The binder covered a patch of strands and loops on a DUF6876 domain-containing protein from Sinomicrobium. This surface offered exposed backbone for hydrogen bonding, along with leucine, tyrosine and phenylalanine side chains for nonpolar contact.

Target sequence, possibly a single domain of the protein: MEVALQYQSVETKNKTVRRRIEAFQSSGKLYLHPDFPFYYTDGVRYVVSLFEADGLLKDMAMQAFALSGEENFICIHLCRNRVDDRWVQYSKRSGELLKKGRISVGLPLEPGTSICFYFIGRTLILPTEF

Starting sequence of the 92-residue minibinder: SDVDENGEVGDRTRIEHYLNILRVKISAYKDAYRRAYKRNGGPNFSKEDKEELERLAQEIEDVVKRALRLFDKPEVKKEFLKRFEELVKKFQ

The two are predicted to dock like this:
Amino acid sequence: MEVALQYQSVETKNKTVRRRIEAFQSSGKLYLHPDFPFYYTDGVRYVVSLFEADGLLKDMAMQAFALSGEENFICIHLCRNRVDDRWVQYSKRSGELLKKGRISVGLPLEPGTSICFYFIGRTLILPTEF
Amino acid sequence: SDVDENGEVGDRTRIEHYLNILRVKISAYKDAYRRAYKRNGGPNFSKEDKEELERLAQEIEDVVKRALRLFDKPEVKKEFLKRFEELVKKFQ
């Protein structure tokens, strides 16, 4: 019972994070990252701020940049399956998987869900900003 | 050079950002047109292909409208539209 109540509390928090992300309205502001030369939107800044995962923003951009081809369009999915495995995957717009990596930090994701970012022209954006 | 002390970028870089999005979407439209043309042996497209092309064209229009709404200076809107027209011509 105590374990089930704590599990519910964590998943209620994760649902709250999802609702906050869904309610956020982007202003069109862009930022340049101080440690690696890429841009990101106010929407990306907001979402990453909810994750409390230092370096995640830069790590995603560095990996997407290294995987970029001529089109320079990478899809990034942060994923959690229903058995609490967590990973990041990088793919082409076509869906072709380019790389899959383990995530060492806990992400505030509901089971069986993912969150997506796009990396286009050295800029990290949310799909709703595309 | 177009970045303030807080890391926020200015209008020149924001224009380029929207042009990059538009470049991707215009390329997708042209690819869909080429595939429909090949599939039909000419410009007499199926209803499904016509609907897909209209959806992609609407996506392009929606990005342009969003960018114009988010740029609050008339001279920035004018420069963006000029650059967008140049971009469209390059895909001809």
């Amino acid at each position: 019972m105590e374990v089930a109540l704590q599990y519910q509390s964590v998943e209620t928090k994760n649902k709250t994070v999802r609702r906050r992300i869904e309610a956020f309205q982007s202003s069109g502001k862009l930022y340049l990252h101080p440690d690696f030369p890429f841009y990101y939107t106010d929407g990306v800044r907001y979402v990453v701020s909810l994750f409390e995962a230092d370096g995640l923003l830069k790590d995603m951009a560095m990996q997407a940049f290294a995987l970029s081809g001529e089109e320079n369009f990478i899809c990034i999915h942060l994923c959690r399956n229903r058995v609490d495995d967590r990973w990041v995957q990088y793919s082409k717009r076509s869906g072709e998987l380019l790389k899959k990596g383990r995530i060492s930090v806990g992400l505030p994701l509901e089971p069986g869900t993912s969150i997506c970012f796009y990396f286009i022209g050295r800029t990290l954006i949310l799909p709703t900003e595309f | 050079s177009d970045v303030d002390e807080n890391g926020e970028v200015g209008d020149r870089t924001r224009i380029e950002h929207y042009l990059n999005i538009l470049r991707v979407k215009i390329s997708a439209y042209k690819d869909a047109y080429r595939r429909a043309y090949k599939r039909n042996g000419g410009p007499n497209f199926s209803k499904e292909d016509k609907e897909e092309l209209e959806r992609l064209a609407q996506e392009i229009e929606d990005v342009v409208k969003r960018a114009l709404r988010l740029f609050d200076k008339p001279e920035v809107k004018k420069e963006f539209l000029k650059r967008f027209e140049e971009l469209v011509k390059k895909f001809q």

In the binder's opening loop, Gly7 and Val9 formed backbone hydrogen bonds with target Leu32 and Leu30, respectively. The first helix lay across target Tyr39, Leu30, Thr123, Phe73 and Phe130, while Arg66 reached from the second helix to the backbone of target Glu129. All structures and binding effects described here were computed, and would need experiments to confirm them.

## Design 1: S27D

Ser27, in the binder's first helix, had no lasting contact with the target. Changing it to aspartate left predicted binding essentially unchanged, and the starting sequence remained the working design. Asp27 only grazed target Asn72, apparently too lightly to matter.

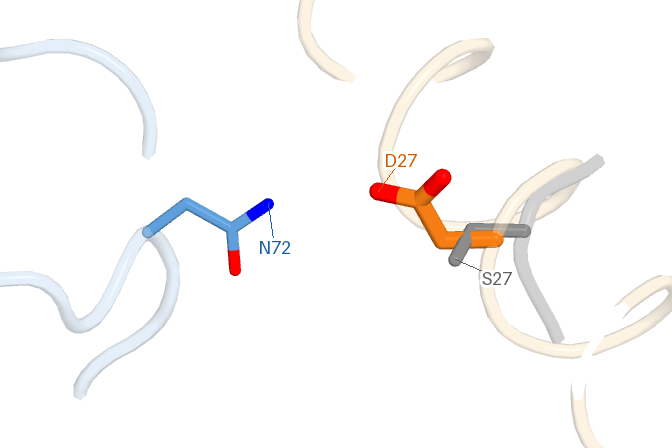
S27D near target Asn72, with the old side chain in gray, the new one in orange and the target residue in blue. Throughout, dashed lines are the polar contacts of just the one model drawn; some don't hold up in repeat predictions, and the text doesn't count them.

## Design 2: E8K and N20G

Binder loop residue Glu8 rested against target Lys29 and Tyr31, while Asn20 in the first helix brushed target Ile120 and Gly121. With lysine and glycine in their places, the design ranked lower and was dropped. Lys8 kept the same neighbors but brought a positive charge close to Lys29, and Gly20 skimmed only Ile120. Either charge repulsion or glycine's tendency to loosen a helix could have contributed.

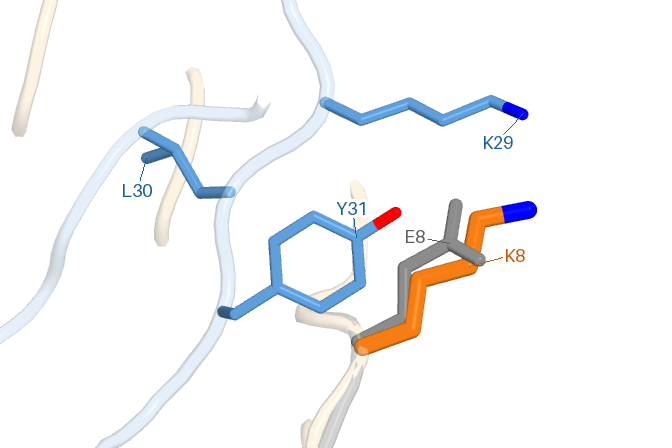
E8K beside target Lys29, Leu30 and Tyr31.

## Design 3: E8K

Here the only substitution was the charge reversal at binder Glu8, next to target Lys29 and Tyr31. It came out behind in the prediction and was not kept. Lys8 still lay against both residues, so repulsion from Lys29 was a likelier cause than lost packing. The penalty did not require N20G, and a new contact between binder Leu70 and target Ser27 did not offset it.

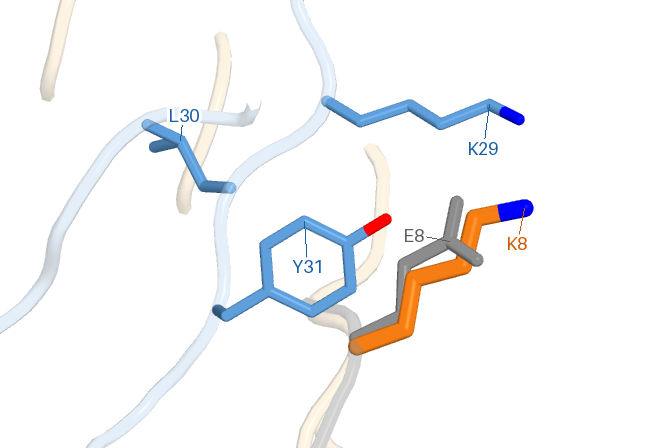
E8K with target Lys29, Leu30 and Tyr31.

## Design 4: F84Y and K90R

Phe84 and Lys90, in the binder's third helix and without steady target contacts, became tyrosine and arginine. Predicted binding improved, and both substitutions entered the working design. Neither new side chain engaged the target, so the contacts did not explain the gain, and neither substitution could be credited alone.

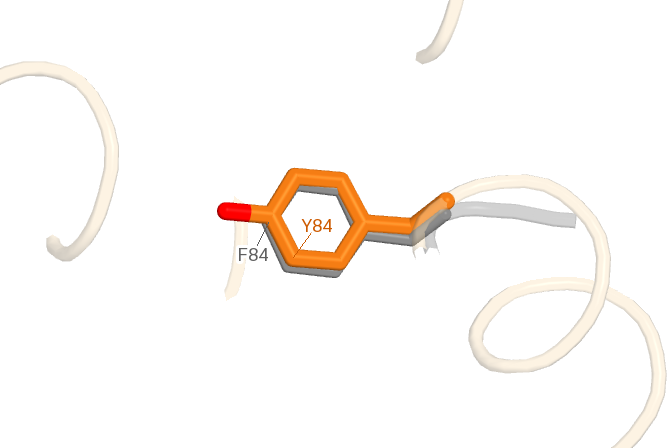
F84Y, with no target residue close enough to be drawn.

## Design 5: V3M and K25M

Methionine replaced both Val3, a binder loop residue lying against target Leu32, and Lys25, which met target Phe130 from the first helix. The design ranked far lower and was discarded. It could not be placed on the target with confidence, leaving its contacts unknown and the responsibility of each substitution unresolved.

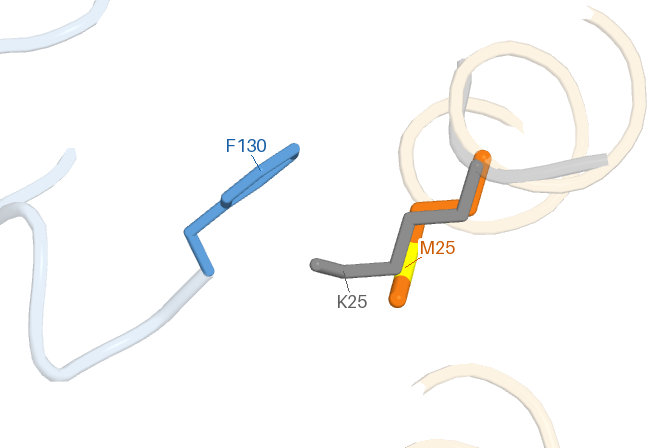
K25M and target Phe130, with the variant laid onto the earlier design's pose.

## Design 6: V9I

Binder Val9 paired its backbone with target Leu30 and nestled among Leu30, Tyr31 and Tyr39. With isoleucine there, the design was expected to be a weaker binder, so valine stayed. Ile9 kept those neighbors and also reached target Leu32, but the backbone hydrogen bond was absent. The site may have been too snug to take an extra carbon without shifting the loop.

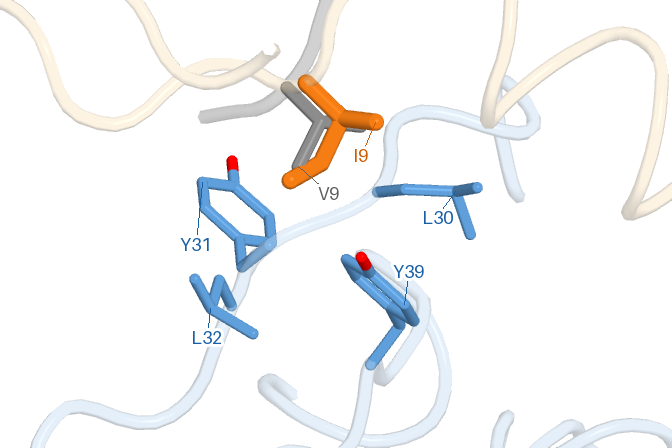
V9I among target Leu30, Tyr31, Leu32 and Tyr39.

## Design 7: E8D and R66N

Two binder side chains were shortened: Glu8, which leaned on target Lys29 and Tyr31, and Arg66, which in the working design hydrogen-bonded to the backbone of target Glu129 and Phe130. Predicted binding was greatly reduced, and neither substitution was retained.

Asp8 lost steady contact, and Asn66 merely brushed target Ser26. Binder Tyr18 gained a hydrogen bond to Ser26, but the backbone bond from binder Gly7 to target Leu32 disappeared. Insufficient reach at either substituted position was a plausible cause, since aspartate preserved glutamate's charge yet failed to preserve its contacts, and asparagine was much shorter than arginine.

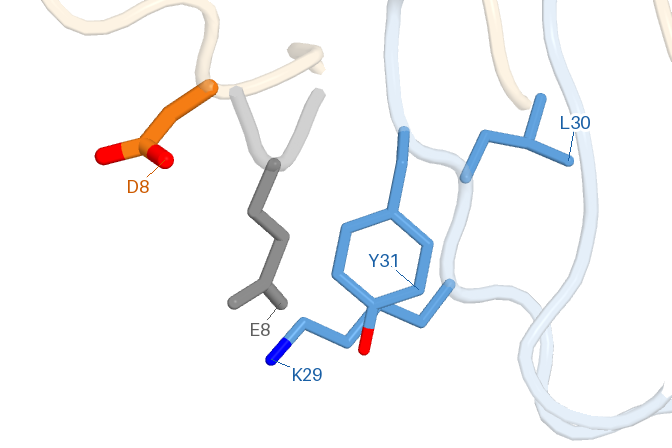
E8D shown with target Lys29, Leu30 and Tyr31.

## Design 8: D4N and V9L

Both substitutions fell in the binder's opening loop, where Asp4 had no regular partner and Val9 sat against target Leu30, Tyr31 and Tyr39. The pair came out far behind in the prediction and was set aside.

Leu9 preserved valine's contacts, including the backbone bond. Binder Glu8 gained a salt bridge to target Lys29, and binder Ile21 met target Ile125. However, binder Gly7 and Arg14 lost their hydrogen bonds to target Leu32 and Gly28, and binder His17 left target Thr123. The bulkier leucine may have altered how the binder sat, although D4N could also have played a part.

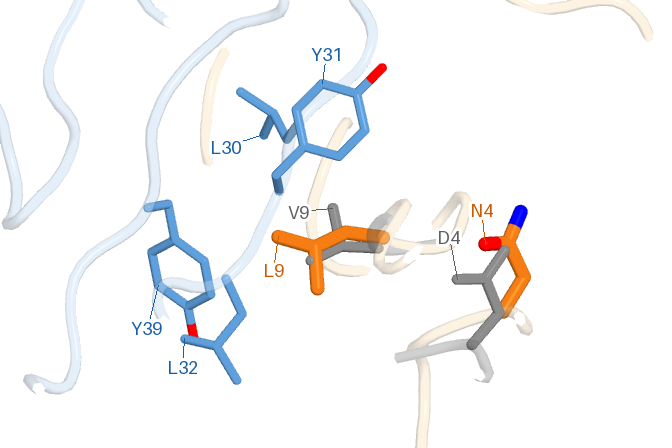
V9L and D4N with target Leu30, Tyr31, Leu32 and Tyr39.

## Design 9: S27D

Binder Ser27, still without a steady target partner, again became aspartate, now alongside Tyr84 and Arg90. This design ranked higher and became the working design. Asp27 made no lasting contact itself, though binder Arg66 now settled against target Glu129. Any benefit was presumably indirect, and the contacts did not establish why the same substitution had been neutral earlier.

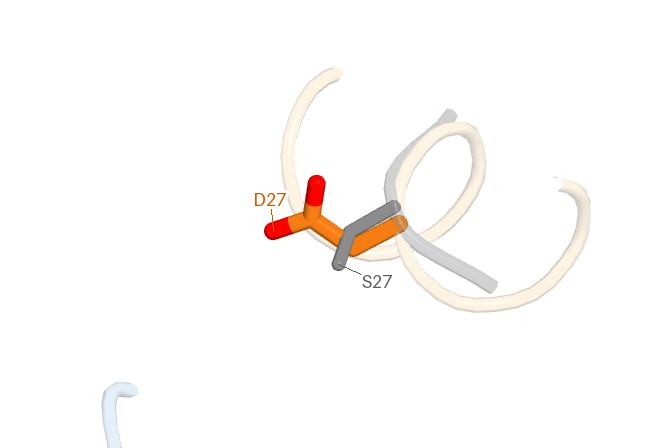
S27D, with no target residue near enough to be shown.

## Design 10: R14K and V24F

In the binder's first helix, Arg14 touched target Leu30 and hydrogen-bonded to the backbone of Gly28. Binder Val24 contacted target Phe73, Arg93 and Phe130, with a backbone hydrogen bond to Arg93. Substituting lysine and phenylalanine left the ranking about level, and the working design stood.

Lys14 only skimmed target Gly28, Lys29 and Leu30, while Phe24 lay against target Phe73, Ile120 and Phe130. Binder Arg66 lost its packing with target Glu129. Both positions may have been tolerant, or the aromatic ring may have compensated for the lost bonds.

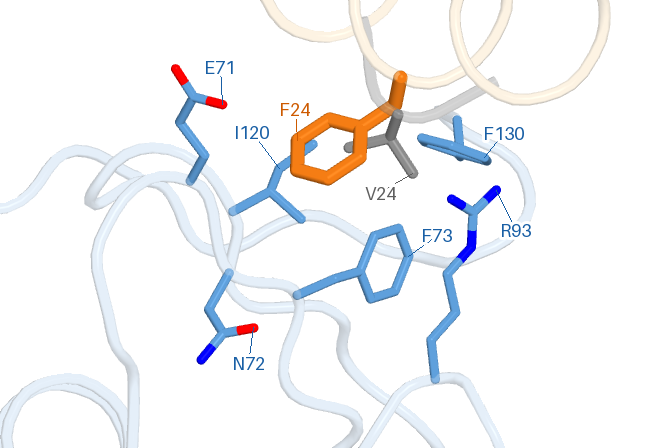
V24F amid target Glu71, Asn72, Phe73, Arg93, Ile120 and Phe130.

## Design 11: P43G

Glycine replaced Pro43, a binder loop residue that did not engage the target. The prediction scarcely moved, and proline was kept. Gly43 also found no partner, suggesting that flexibility here mattered little to the interface.

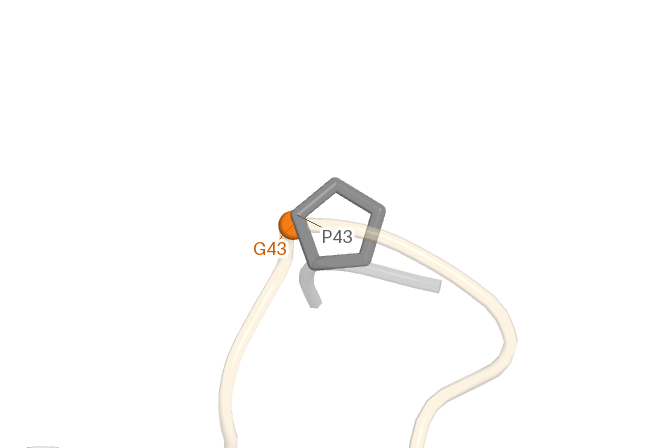
P43G, with no target residue within drawing range.

## Design 12: V9M and K25Y

Binder Val9, against target Leu30, Tyr31 and Tyr39, became methionine, and binder Lys25, against target Phe130, became tyrosine. The result was expected to be a much weaker binder and was not carried forward.

Met9 retained valine's contacts and backbone bond and added target Leu32, while Tyr25 stayed on Phe130. Binder Tyr18 gained a hydrogen bond to target Ser26, and binder Arg66 lost its packing with target Glu129. These modest changes did not explain so large a drop. A size limit at position 9 would fit all three replacements tried there, but only V9I had been tested alone.

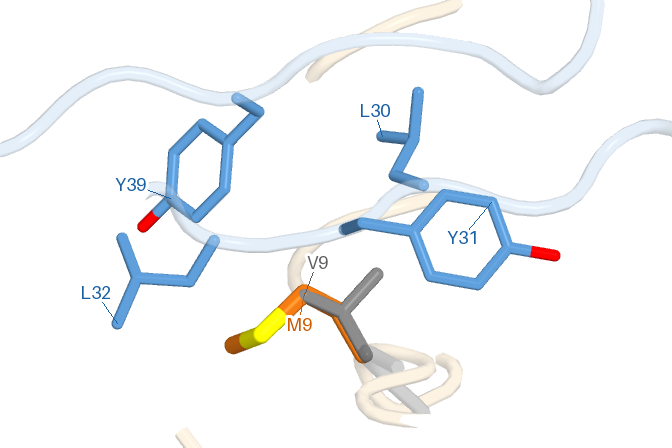
V9M among target Leu30, Tyr31, Leu32 and Tyr39.

## Design 13: I21M and R23E

In the binder's first helix, Ile21 rested on target Phe130, whereas Arg23 had no stable target contact. With methionine and glutamate at these positions, the design came out ahead in the prediction, and both joined the working design.

Met21 remained on Phe130, and Glu23 lightly touched target Asn72. Binder Asp31 formed a salt bridge with target Arg93, while packing was lost between binder Val24 and Arg93 and between binder Arg66 and target Glu129. Making the helix more negative may have helped it attract Arg93, though this design alone could not separate the substitutions.

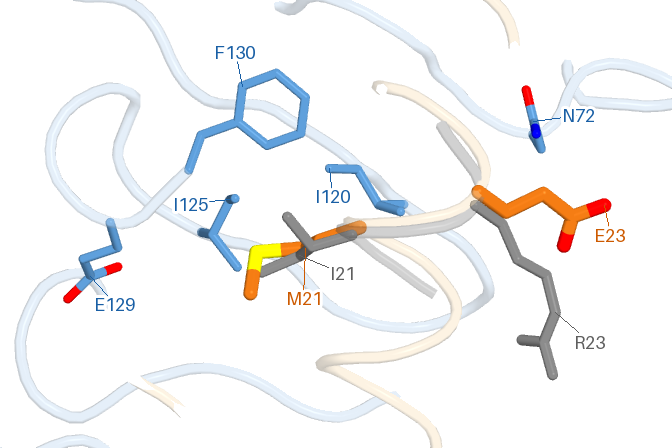
I21M and R23E with target Asn72, Ile120, Ile125, Glu129 and Phe130.

## Design 14: V63L and R66W

In the binder's second helix, leucine replaced Val63, which grazed target Phe130, and tryptophan replaced Arg66, which bonded to the backbone of target Glu129. Predicted binding fell sharply, and the pair was rejected.

Leu63 had no steady contact, and Trp66 only brushed target Ser26 and Ser27. A new hydrogen bond from binder Lys25 to the Phe130 backbone did not compensate. As in design 7, a large decline accompanied the loss of Arg66, suggesting that its long, positive side chain suited the backbone oxygens at the end of the target chain. Neither design isolated that effect.

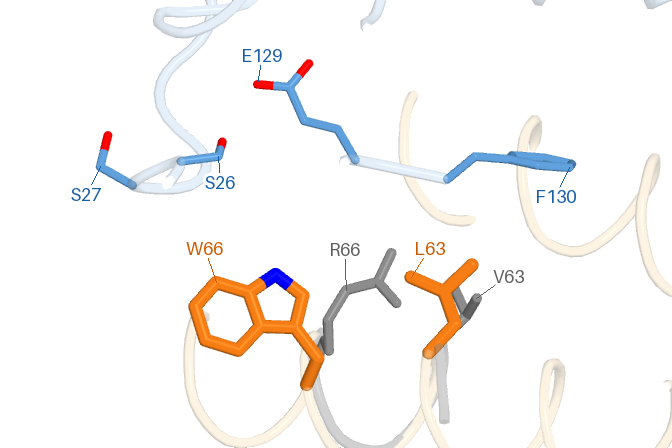
R66W and V63L with target Ser26, Ser27, Glu129 and Phe130.

## Design 15: M21I

Binder Met21, lying on target Phe130, was returned to isoleucine. The design ranked about the same, so methionine stayed. Ile21 touched the same ring, and either nonpolar side chain appeared adequate. This pointed to R23E as the likelier source of the gain in design 13.

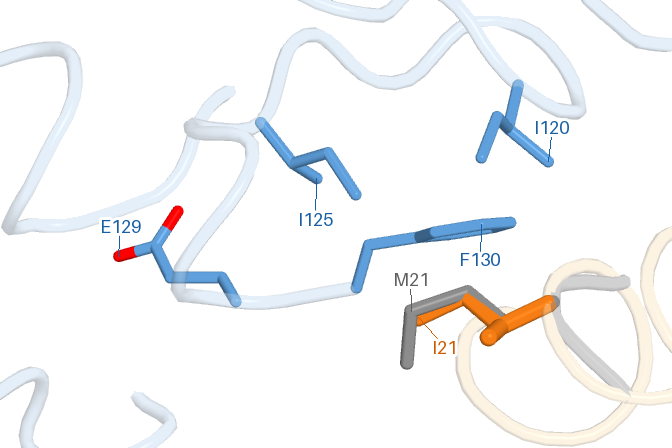
M21I near target Ile120, Ile125, Glu129 and Phe130.

## Design 16: V63I

Binder Val63, in marginal contact with target Phe130, was enlarged to isoleucine. Predicted binding was effectively unchanged, and the substitution was not adopted. Ile63 met Phe130 more fully, and binder Ala28 came against target Arg93, but this extra packing apparently added little.

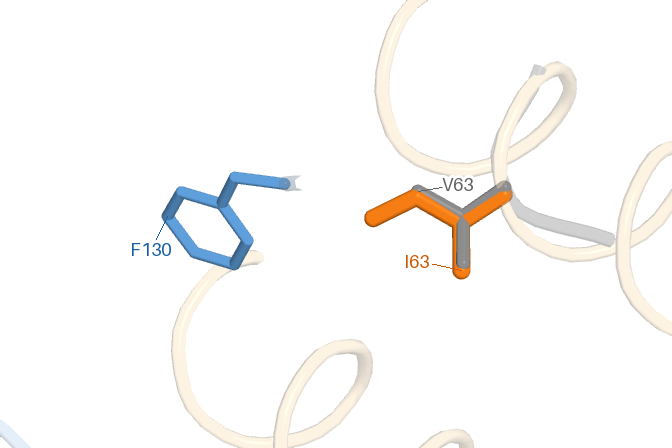
V63I beside target Phe130.

## The complex and its interface

Design 13 was the best overall. Carrying I21M, R23E, S27D, F84Y and K90R, it ranked far higher than the start and had a confidently predicted interface.

Final sequence: SDVDENGEVGDRTRIEHYLNMLEVKIDAYKDAYRRAYKRNGGPNFSKEDKEELERLAQEIEDVVKRALRLFDKPEVKKEFLKRYEELVKRFQ

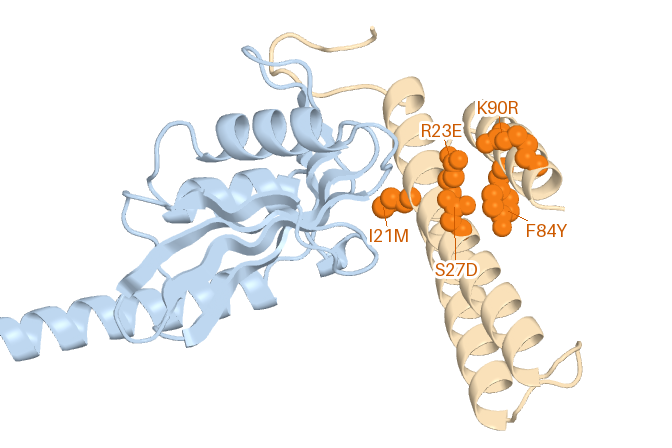
The whole final complex, with the target in pale blue, the binder in pale orange and side chains that differ from the start as orange spheres.

The predictions favored a binder that preserved its opening loop, with Gly7 and Val9 bonded to the backbone of target Leu32 and Leu30, and Val3 against Leu32. Position 9 fared best as a compact valine, and position 8 as a glutamate beside target Lys29. Along the first helix, Thr13, Arg14 and His17 covered target Tyr39, Leu30 and Thr123. Methionine or isoleucine at 21, a nonpolar residue at 24 and Lys25 gathered around target Phe130, while binder Arg66 held the neighboring backbone.

Predicted gains came mostly from outside these central contacts: acidic residues at binder positions 23 and 27, in a helix whose Asp31 paired with target Arg93, and the unexplained combination of Tyr84 and Arg90. The predictions argued against a positive charge at position 8 or extra bulk at position 9. Less certainly, because these were changed only alongside other residues, they also favored leaving Val3, Lys25 and Arg66 in place.